An antibody Fv against an Actinomycetes VbhA antitoxin domain protein

The starting design was an antibody Fv that sat across the helices and one connecting loop of its target, an antitoxin VbhA domain-containing protein from Actinomycetes. Nothing here was measured: every structure and every effect is a prediction.

Target sequence: MAETLDLDKRWPELFAQLDQAQHRAVMQALAASWHEGVQHTREDVENLTDYVRGAIDKDEYRRRAHAAARRGTA

Starting design: VH: EVQLVQSGAEVKKPGESLKISCKGSGYTFTSHNIGWVRQMPGKGLEWMGYIYPGNSLTRYSEKFKVQVTISADKSISTAYLQWSSLKASDTAMYYCARTAIFTGFPSGYDVWGQGTLVTVSS VL: DIVMTQTPLSLSVTPGQPASISCRSSQSVKFEYLPESLHWYLQKPGQSPQLLIYEASKRFSGVPDRFSGSGSGTDFTLKISRVEAEDVGVYYCMQDFETPYTFGQGTKVEIK

Numbering is sequential along each chain. Antibody residues are marked heavy or light, and all others belong to the target.

Heavy CDR2 covered the target loop around Gly54 and Asp57, while heavy CDR3 lay against Ala25, Ala29, Tyr51 and Val52. Light CDR1 spread over the helical surface from Ala29 to His66, and light CDR3 met the charged side chains of Lys58, Asp59 and Arg62. Each mutant was made from, and compared with, the best design at that point, called the parent.

The light D96S change replaced an aspartate that held Lys58 through a salt bridge and a backbone hydrogen bond. Predicted binding was essentially unchanged, and the parent stayed. Serine kept only the backbone bond, which suggests that the salt bridge added little.

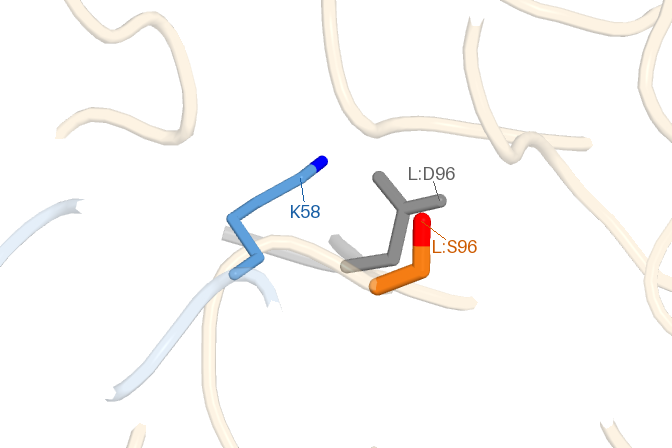
Light D96S beside target Lys58, with the old side chain gray, the new one orange and the target residue blue. The close-ups each come from a single predicted structure, whose polar contacts are dashed; only those that persist from model to model count as bonds in the text.

Light D96Q exchanged the same partner of Lys58 for glutamine. This mutant underperformed badly in silico and could not be placed reliably on the target. Since serine had removed the charge harmlessly, the longer side chain was the likelier problem.

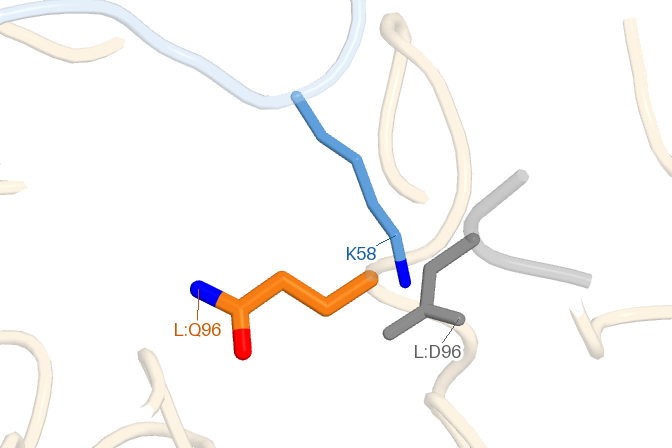
Light D96Q beside target Lys58.

In heavy CDR3, P106I replaced a proline that rested on Tyr51. The change was predicted to weaken binding. No dependable structure emerged to explain this, though proline's rigid ring may have helped shape the loop.

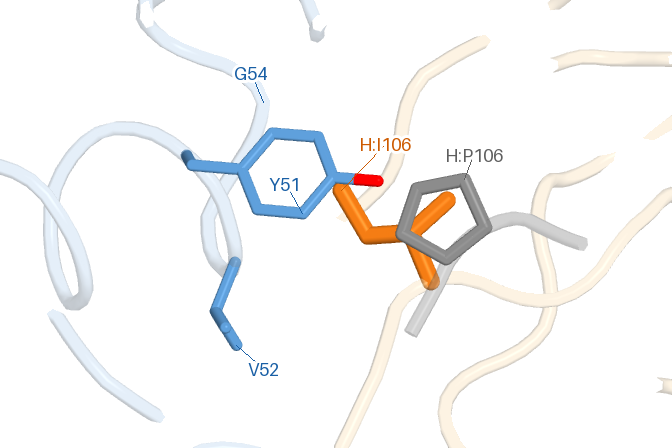
Heavy P106I with target Tyr51, Val52 and Gly54.

Light Y33I removed a tyrosine that lay against Ala29, Ser33 and Leu48 and hydrogen-bonded to Tyr61. It was predicted to stabilize the complex greatly, and the mutant became the parent. Isoleucine gave up the hydrogen bond but kept the packing and added Leu30. Elsewhere, light Leu34 gained contact with Lys58, and heavy Phe105 lost Tyr51. A compact, branched hydrocarbon probably fitted this mostly nonpolar patch better than a long ring with a polar tip.

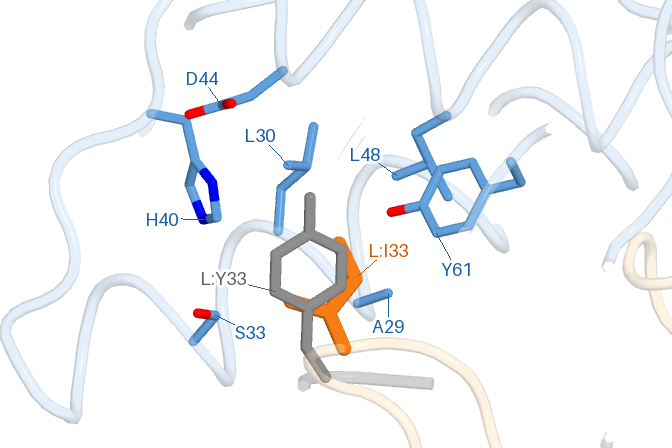
Light Y33I among target residues including Ala29, Leu30, Ser33, Leu48 and Tyr61.

Next door, light L34Y put a ring in place of the leucine nestled against Tyr51, Lys58 and Tyr61. Binding was predicted to weaken sharply. The mutant had no trustworthy pose, perhaps because tyrosine was too bulky for the space among those side chains.

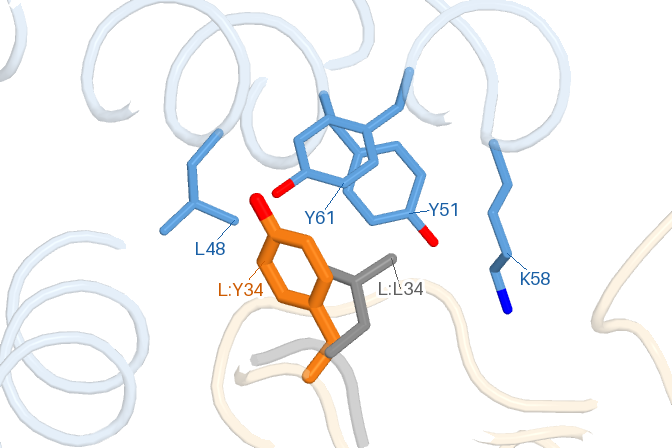
Light L34Y laid onto the parent's pose, with target Leu48, Tyr51, Lys58 and Tyr61.

The light F97L change shrank a residue that leaned on Arg62 and made a backbone hydrogen bond to it. The mutant outperformed the parent in silico and took its place. Leucine still lay against Arg62 but lacked the hydrogen bond, so the contacts did not explain the gain.

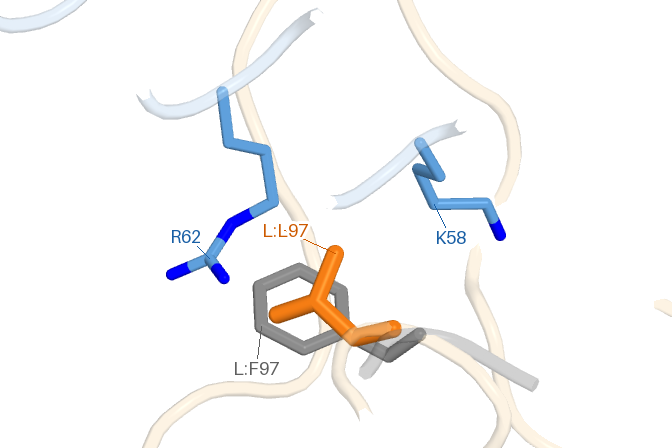
Light F97L with target Lys58 and Arg62.

One mutant combined heavy N55T with light S37W. The asparagine had only grazed Gly54 and Ala55, whereas the serine had hydrogen-bonded to Lys58. Together the changes were predicted to destabilize the complex severely, and no reliable placement was found. Crowding of Lys58 by tryptophan is a plausible cause, but neither change was tested alone.

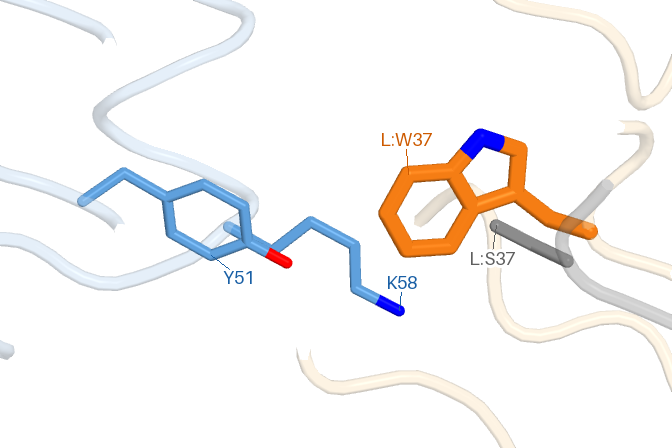
Light S37W with target Tyr51 and Lys58.

Light F31L replaced a phenylalanine that spanned Tyr61, Arg62, Ala65 and His66. In silico, the mutant underperformed by a wide margin. Leucine reached only Tyr61 and Arg62, suggesting that the broad ring was needed to cover the next turn of the helix as well.

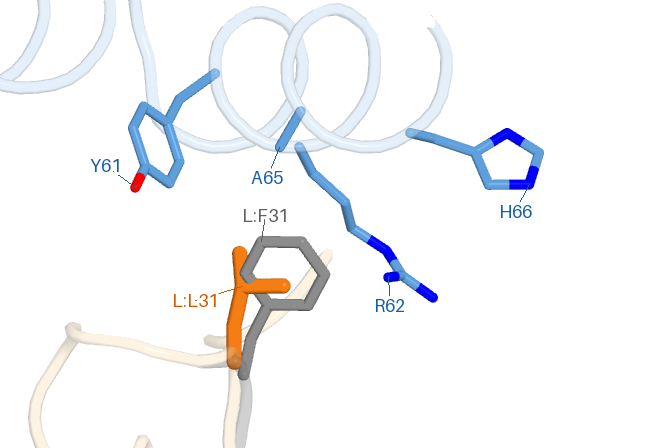
Light F31L with target Tyr61, Arg62, Ala65 and His66.

Light T99Y altered a threonine that sat against Asp59 and held it with backbone and side-chain hydrogen bonds. The prediction was for much weaker binding. Tyrosine still touched Asp59 but traded those bonds for one to Asp57. Meanwhile heavy Tyr52 lost Gly54, heavy Leu57 lost Asp57, and heavy Phe105 lost Ala29. The large ring seems to have both undone a close polar fit and disturbed the heavy chain's seating.

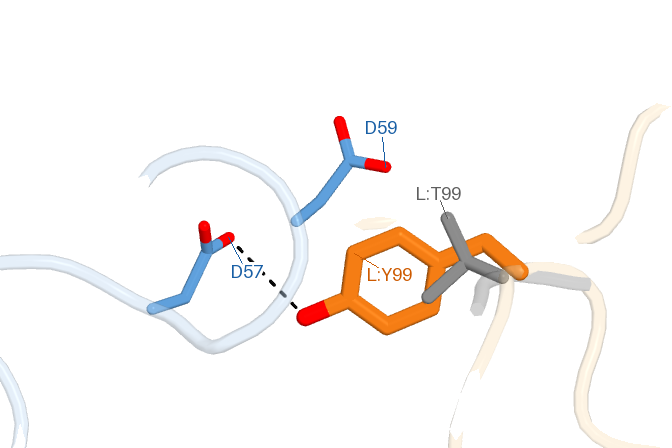
Light T99Y with target Asp57 and Asp59.

With light E32L, leucine replaced a glutamate that only brushed Tyr61 and Ala65. The mutant ran level with the parent in silico and was not kept. Leucine made only glancing contact with Ala65, so the position probably lay too far toward the rim for this swap to matter.

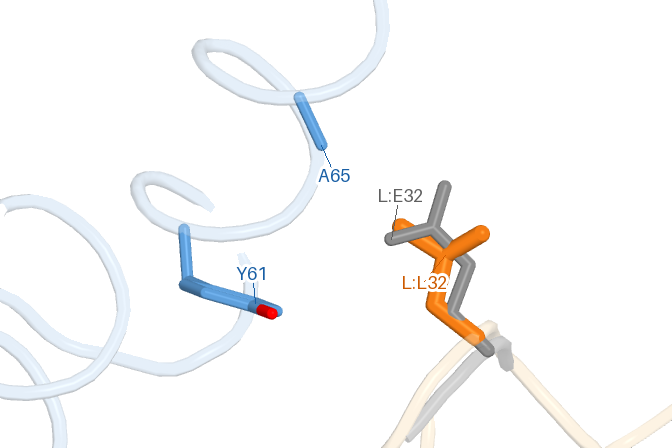
Light E32L with target Tyr61 and Ala65.

Light L34M offered an unbranched side chain in place of the leucine against Tyr51, Lys58 and Tyr61. The complex was predicted to be strongly destabilized. Methionine kept those partners and even reached Arg62, but light Ile33 lost Leu30. Leucine's particular shape may have helped seat its neighbor, something hydrophobicity alone could not do.

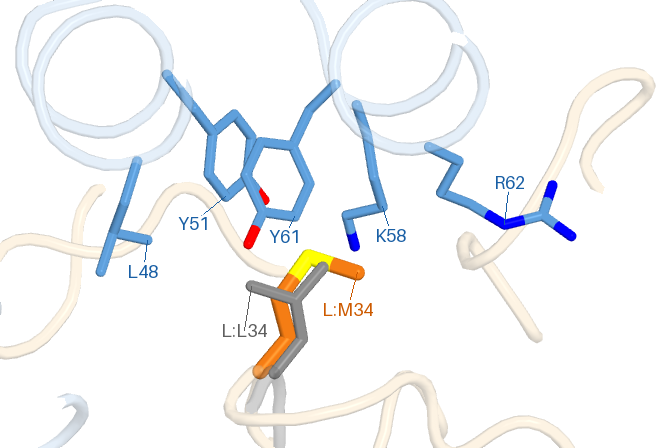
Light L34M with target Leu48, Tyr51, Lys58, Tyr61 and Arg62.

Light F31N and light D96Y came together, replacing the ring on Tyr61, Arg62, Ala65 and His66 and the aspartate paired with Lys58. This mutant greatly underperformed in silico, and its position on the target was uncertain. Either change could have been responsible, given the earlier results of shrinking light Phe31 and enlarging light Asp96.

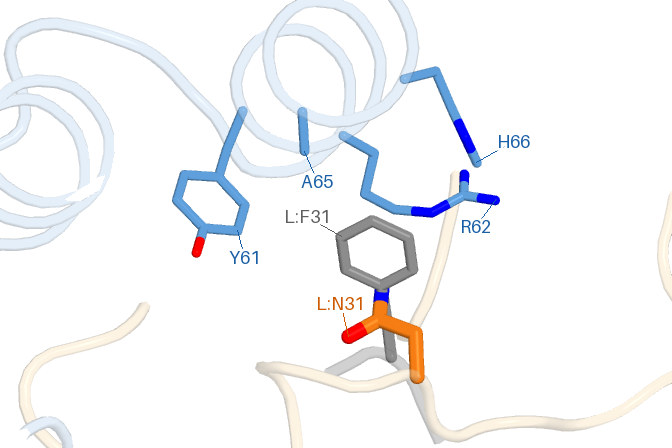
Light F31N laid onto the parent's pose, with target Tyr61, Arg62, Ala65 and His66.

Heavy P106I was then paired with light L34Y. Both original residues had touched Tyr51, and the leucine had also met Lys58 and Tyr61. The pair was predicted to weaken binding drastically and gave no credible pose. Each change had been unfavorable alone, and there was no sign that one compensated for the other.

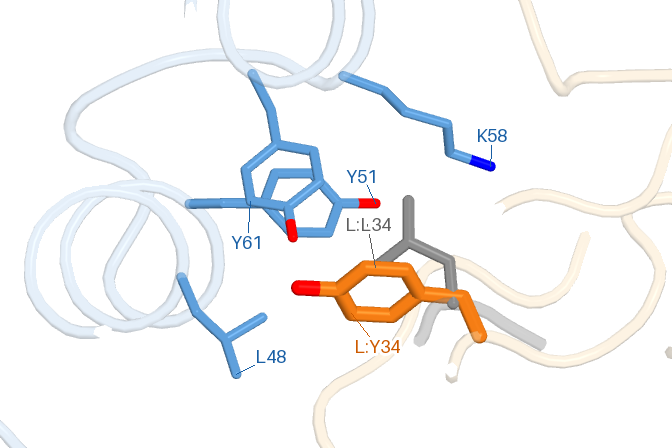
Light L34Y in the double mutant, laid onto the parent's pose, with target Leu48, Tyr51, Lys58 and Tyr61.

Light T99R put a positive charge where threonine had hydrogen-bonded to Asp59. It was predicted to destabilize the complex. Arginine stayed against Asp59 and formed a salt bridge, but like tyrosine it lost the hydrogen bonds to that residue. Those short-range bonds were apparently worth more than a complementary charge.

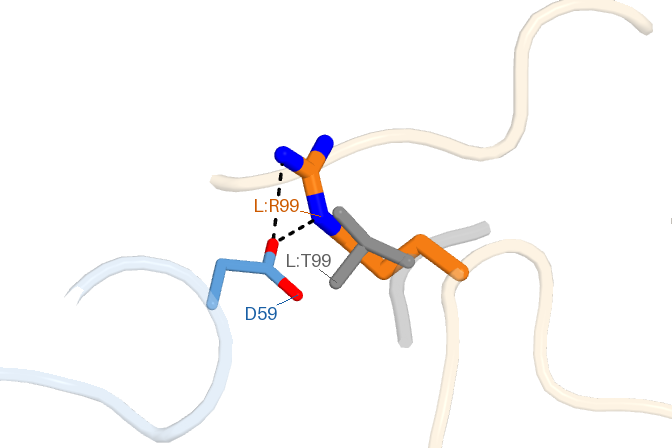
Light T99R beside target Asp59.

In light F31I, isoleucine took over from the ring covering Tyr61, Arg62, Ala65 and His66. Predicted binding weakened greatly. Isoleucine found no lasting contact with the target and the antibody shifted, with heavy Arg59 gaining a salt bridge to Asp59 and light Ile33 losing Ser33. As with leucine, a smaller aliphatic group seemed unable to anchor this end of the interface.

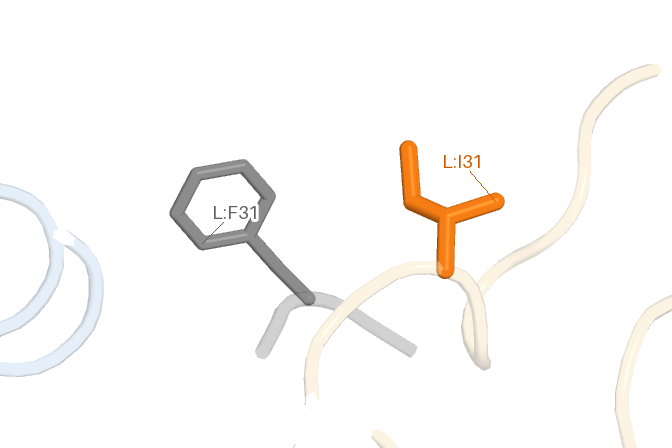
Light F31I with the parent laid onto the new pose and no target residue near enough to be drawn.

Heavy T103V and light L97Q changed a threonine that skimmed Ala25 and the leucine resting on Arg62. The combination underperformed the parent in silico. Both new residues kept those contacts, but heavy Phe105 lost a contact with Leu48 and light Asp96 lost its salt bridge to Lys58. Glutamine may have suited the hydrocarbon stem of Arg62 less well than leucine, although the two changes could not be separated.

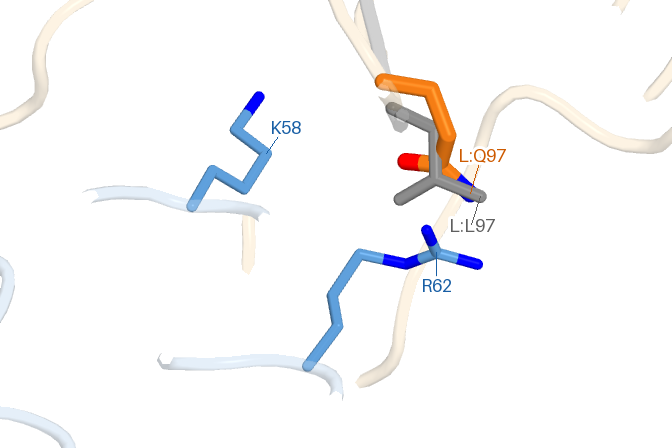
Light L97Q with target Lys58 and Arg62.

Heavy N33Y and heavy T103N replaced an asparagine with no persistent target contact and the threonine at the edge of Ala25. They were predicted to strengthen binding, and both passed into the new parent. Heavy Tyr33 settled against Asp57, and heavy Asn55 gained a hydrogen bond to the backbone of Gly54, while heavy Asn103 remained marginal at Ala25. Fuller coverage of the target loop is a reasonable explanation, but no mutant isolated either change.

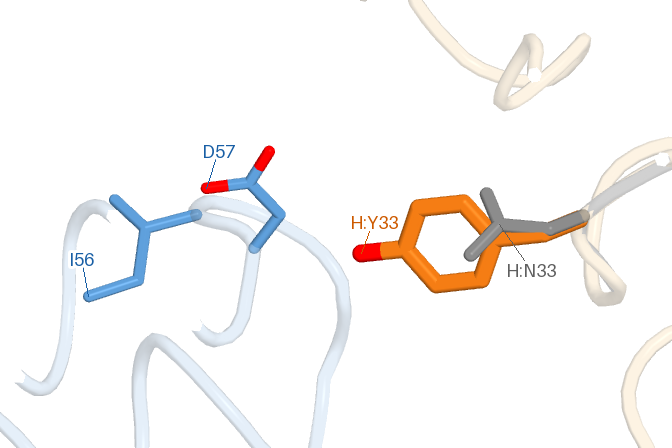
Heavy N33Y with target Ile56 and Asp57.

Light L34W and light L97E replaced the leucine against Tyr51, Lys58 and Tyr61 and the leucine on Arg62. A large destabilization of the complex was predicted. Tryptophan kept Tyr61 but otherwise lay on Ala29 and Leu48, and glutamate stayed on Arg62, forming salt bridges to it and to Lys58. Heavy Leu57 gained packing with Ile56 and heavy Arg59 with Asp57, but light Phe31 lost Ala65 and His66, and light Ile33 lost Leu30. Disrupted light CDR1 packing probably outweighed the new contacts, though the share of each change was unknown.

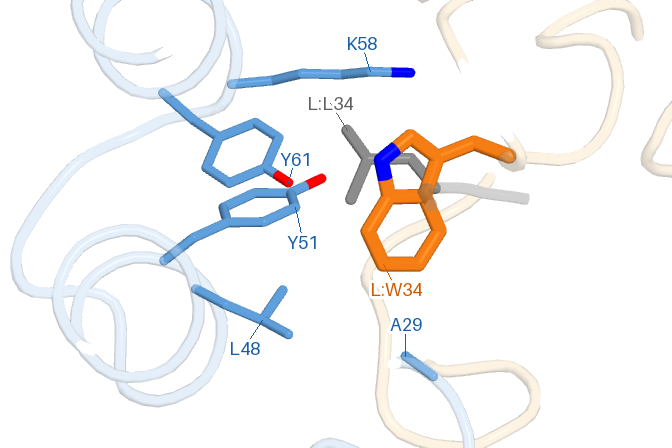
Light L34W with target Ala29, Leu48, Tyr51, Lys58 and Tyr61.

The best design overall carried light Y33I, light F97L, heavy N33Y and heavy T103N. It far outperformed the starting design in silico, and its interface was modelled with confidence.

Final design: VH: EVQLVQSGAEVKKPGESLKISCKGSGYTFTSHYIGWVRQMPGKGLEWMGYIYPGNSLTRYSEKFKVQVTISADKSISTAYLQWSSLKASDTAMYYCARTAIFNGFPSGYDVWGQGTLVTVSS VL: DIVMTQTPLSLSVTPGQPASISCRSSQSVKFEILPESLHWYLQKPGQSPQLLIYEASKRFSGVPDRFSGSGSGTDFTLKISRVEAEDVGVYYCMQDLETPYTFGQGTKVEIK

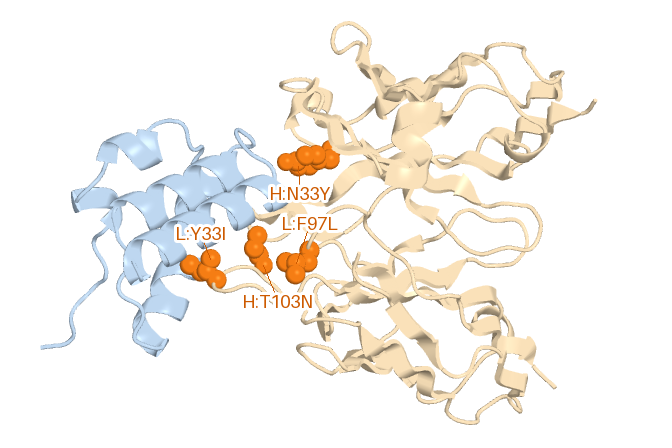
The whole final complex, with the target pale blue, the antibody pale orange and the side chains that differ from the start as orange spheres.

On the target's helices, the predictions favored closely fitted nonpolar side chains. Light CDR1 supplied an aromatic ring at light 31 to reach from Tyr61 to His66, isoleucine at light 33 for the patch around Leu30 and Leu48, and leucine at light 34 against Tyr51, Lys58 and Tyr61. Leucine was preferred to phenylalanine at light 97 on Arg62, and proline to isoleucine at heavy 106 on Tyr51. Heavy Phe105, never varied, covered Ala25, Ala29, Leu48, Tyr51 and Val52 in the final model.

Around Lys58 and Asp59, the predictions favored small polar residues: aspartate or serine at light 96, threonine at light 99 and, less certainly, serine at light 37. The target loop was best served with heavy Tyr33 against Asp57, a change assessed only alongside heavy Asn103. The final design also kept the bonds from heavy Tyr50 and heavy Arg59 to Asp57 and from light Glu98 to Arg62, although their worth went untested.

The changes to avoid, by these predictions, were removing the ring at light 31, putting a longer or bulkier residue at light 34, and enlarging the small residues facing Lys58 and Asp59. Mutants that gained a salt bridge while losing close packing or hydrogen bonds all underperformed in silico, so fit appeared to matter more to this target than added charge pairing.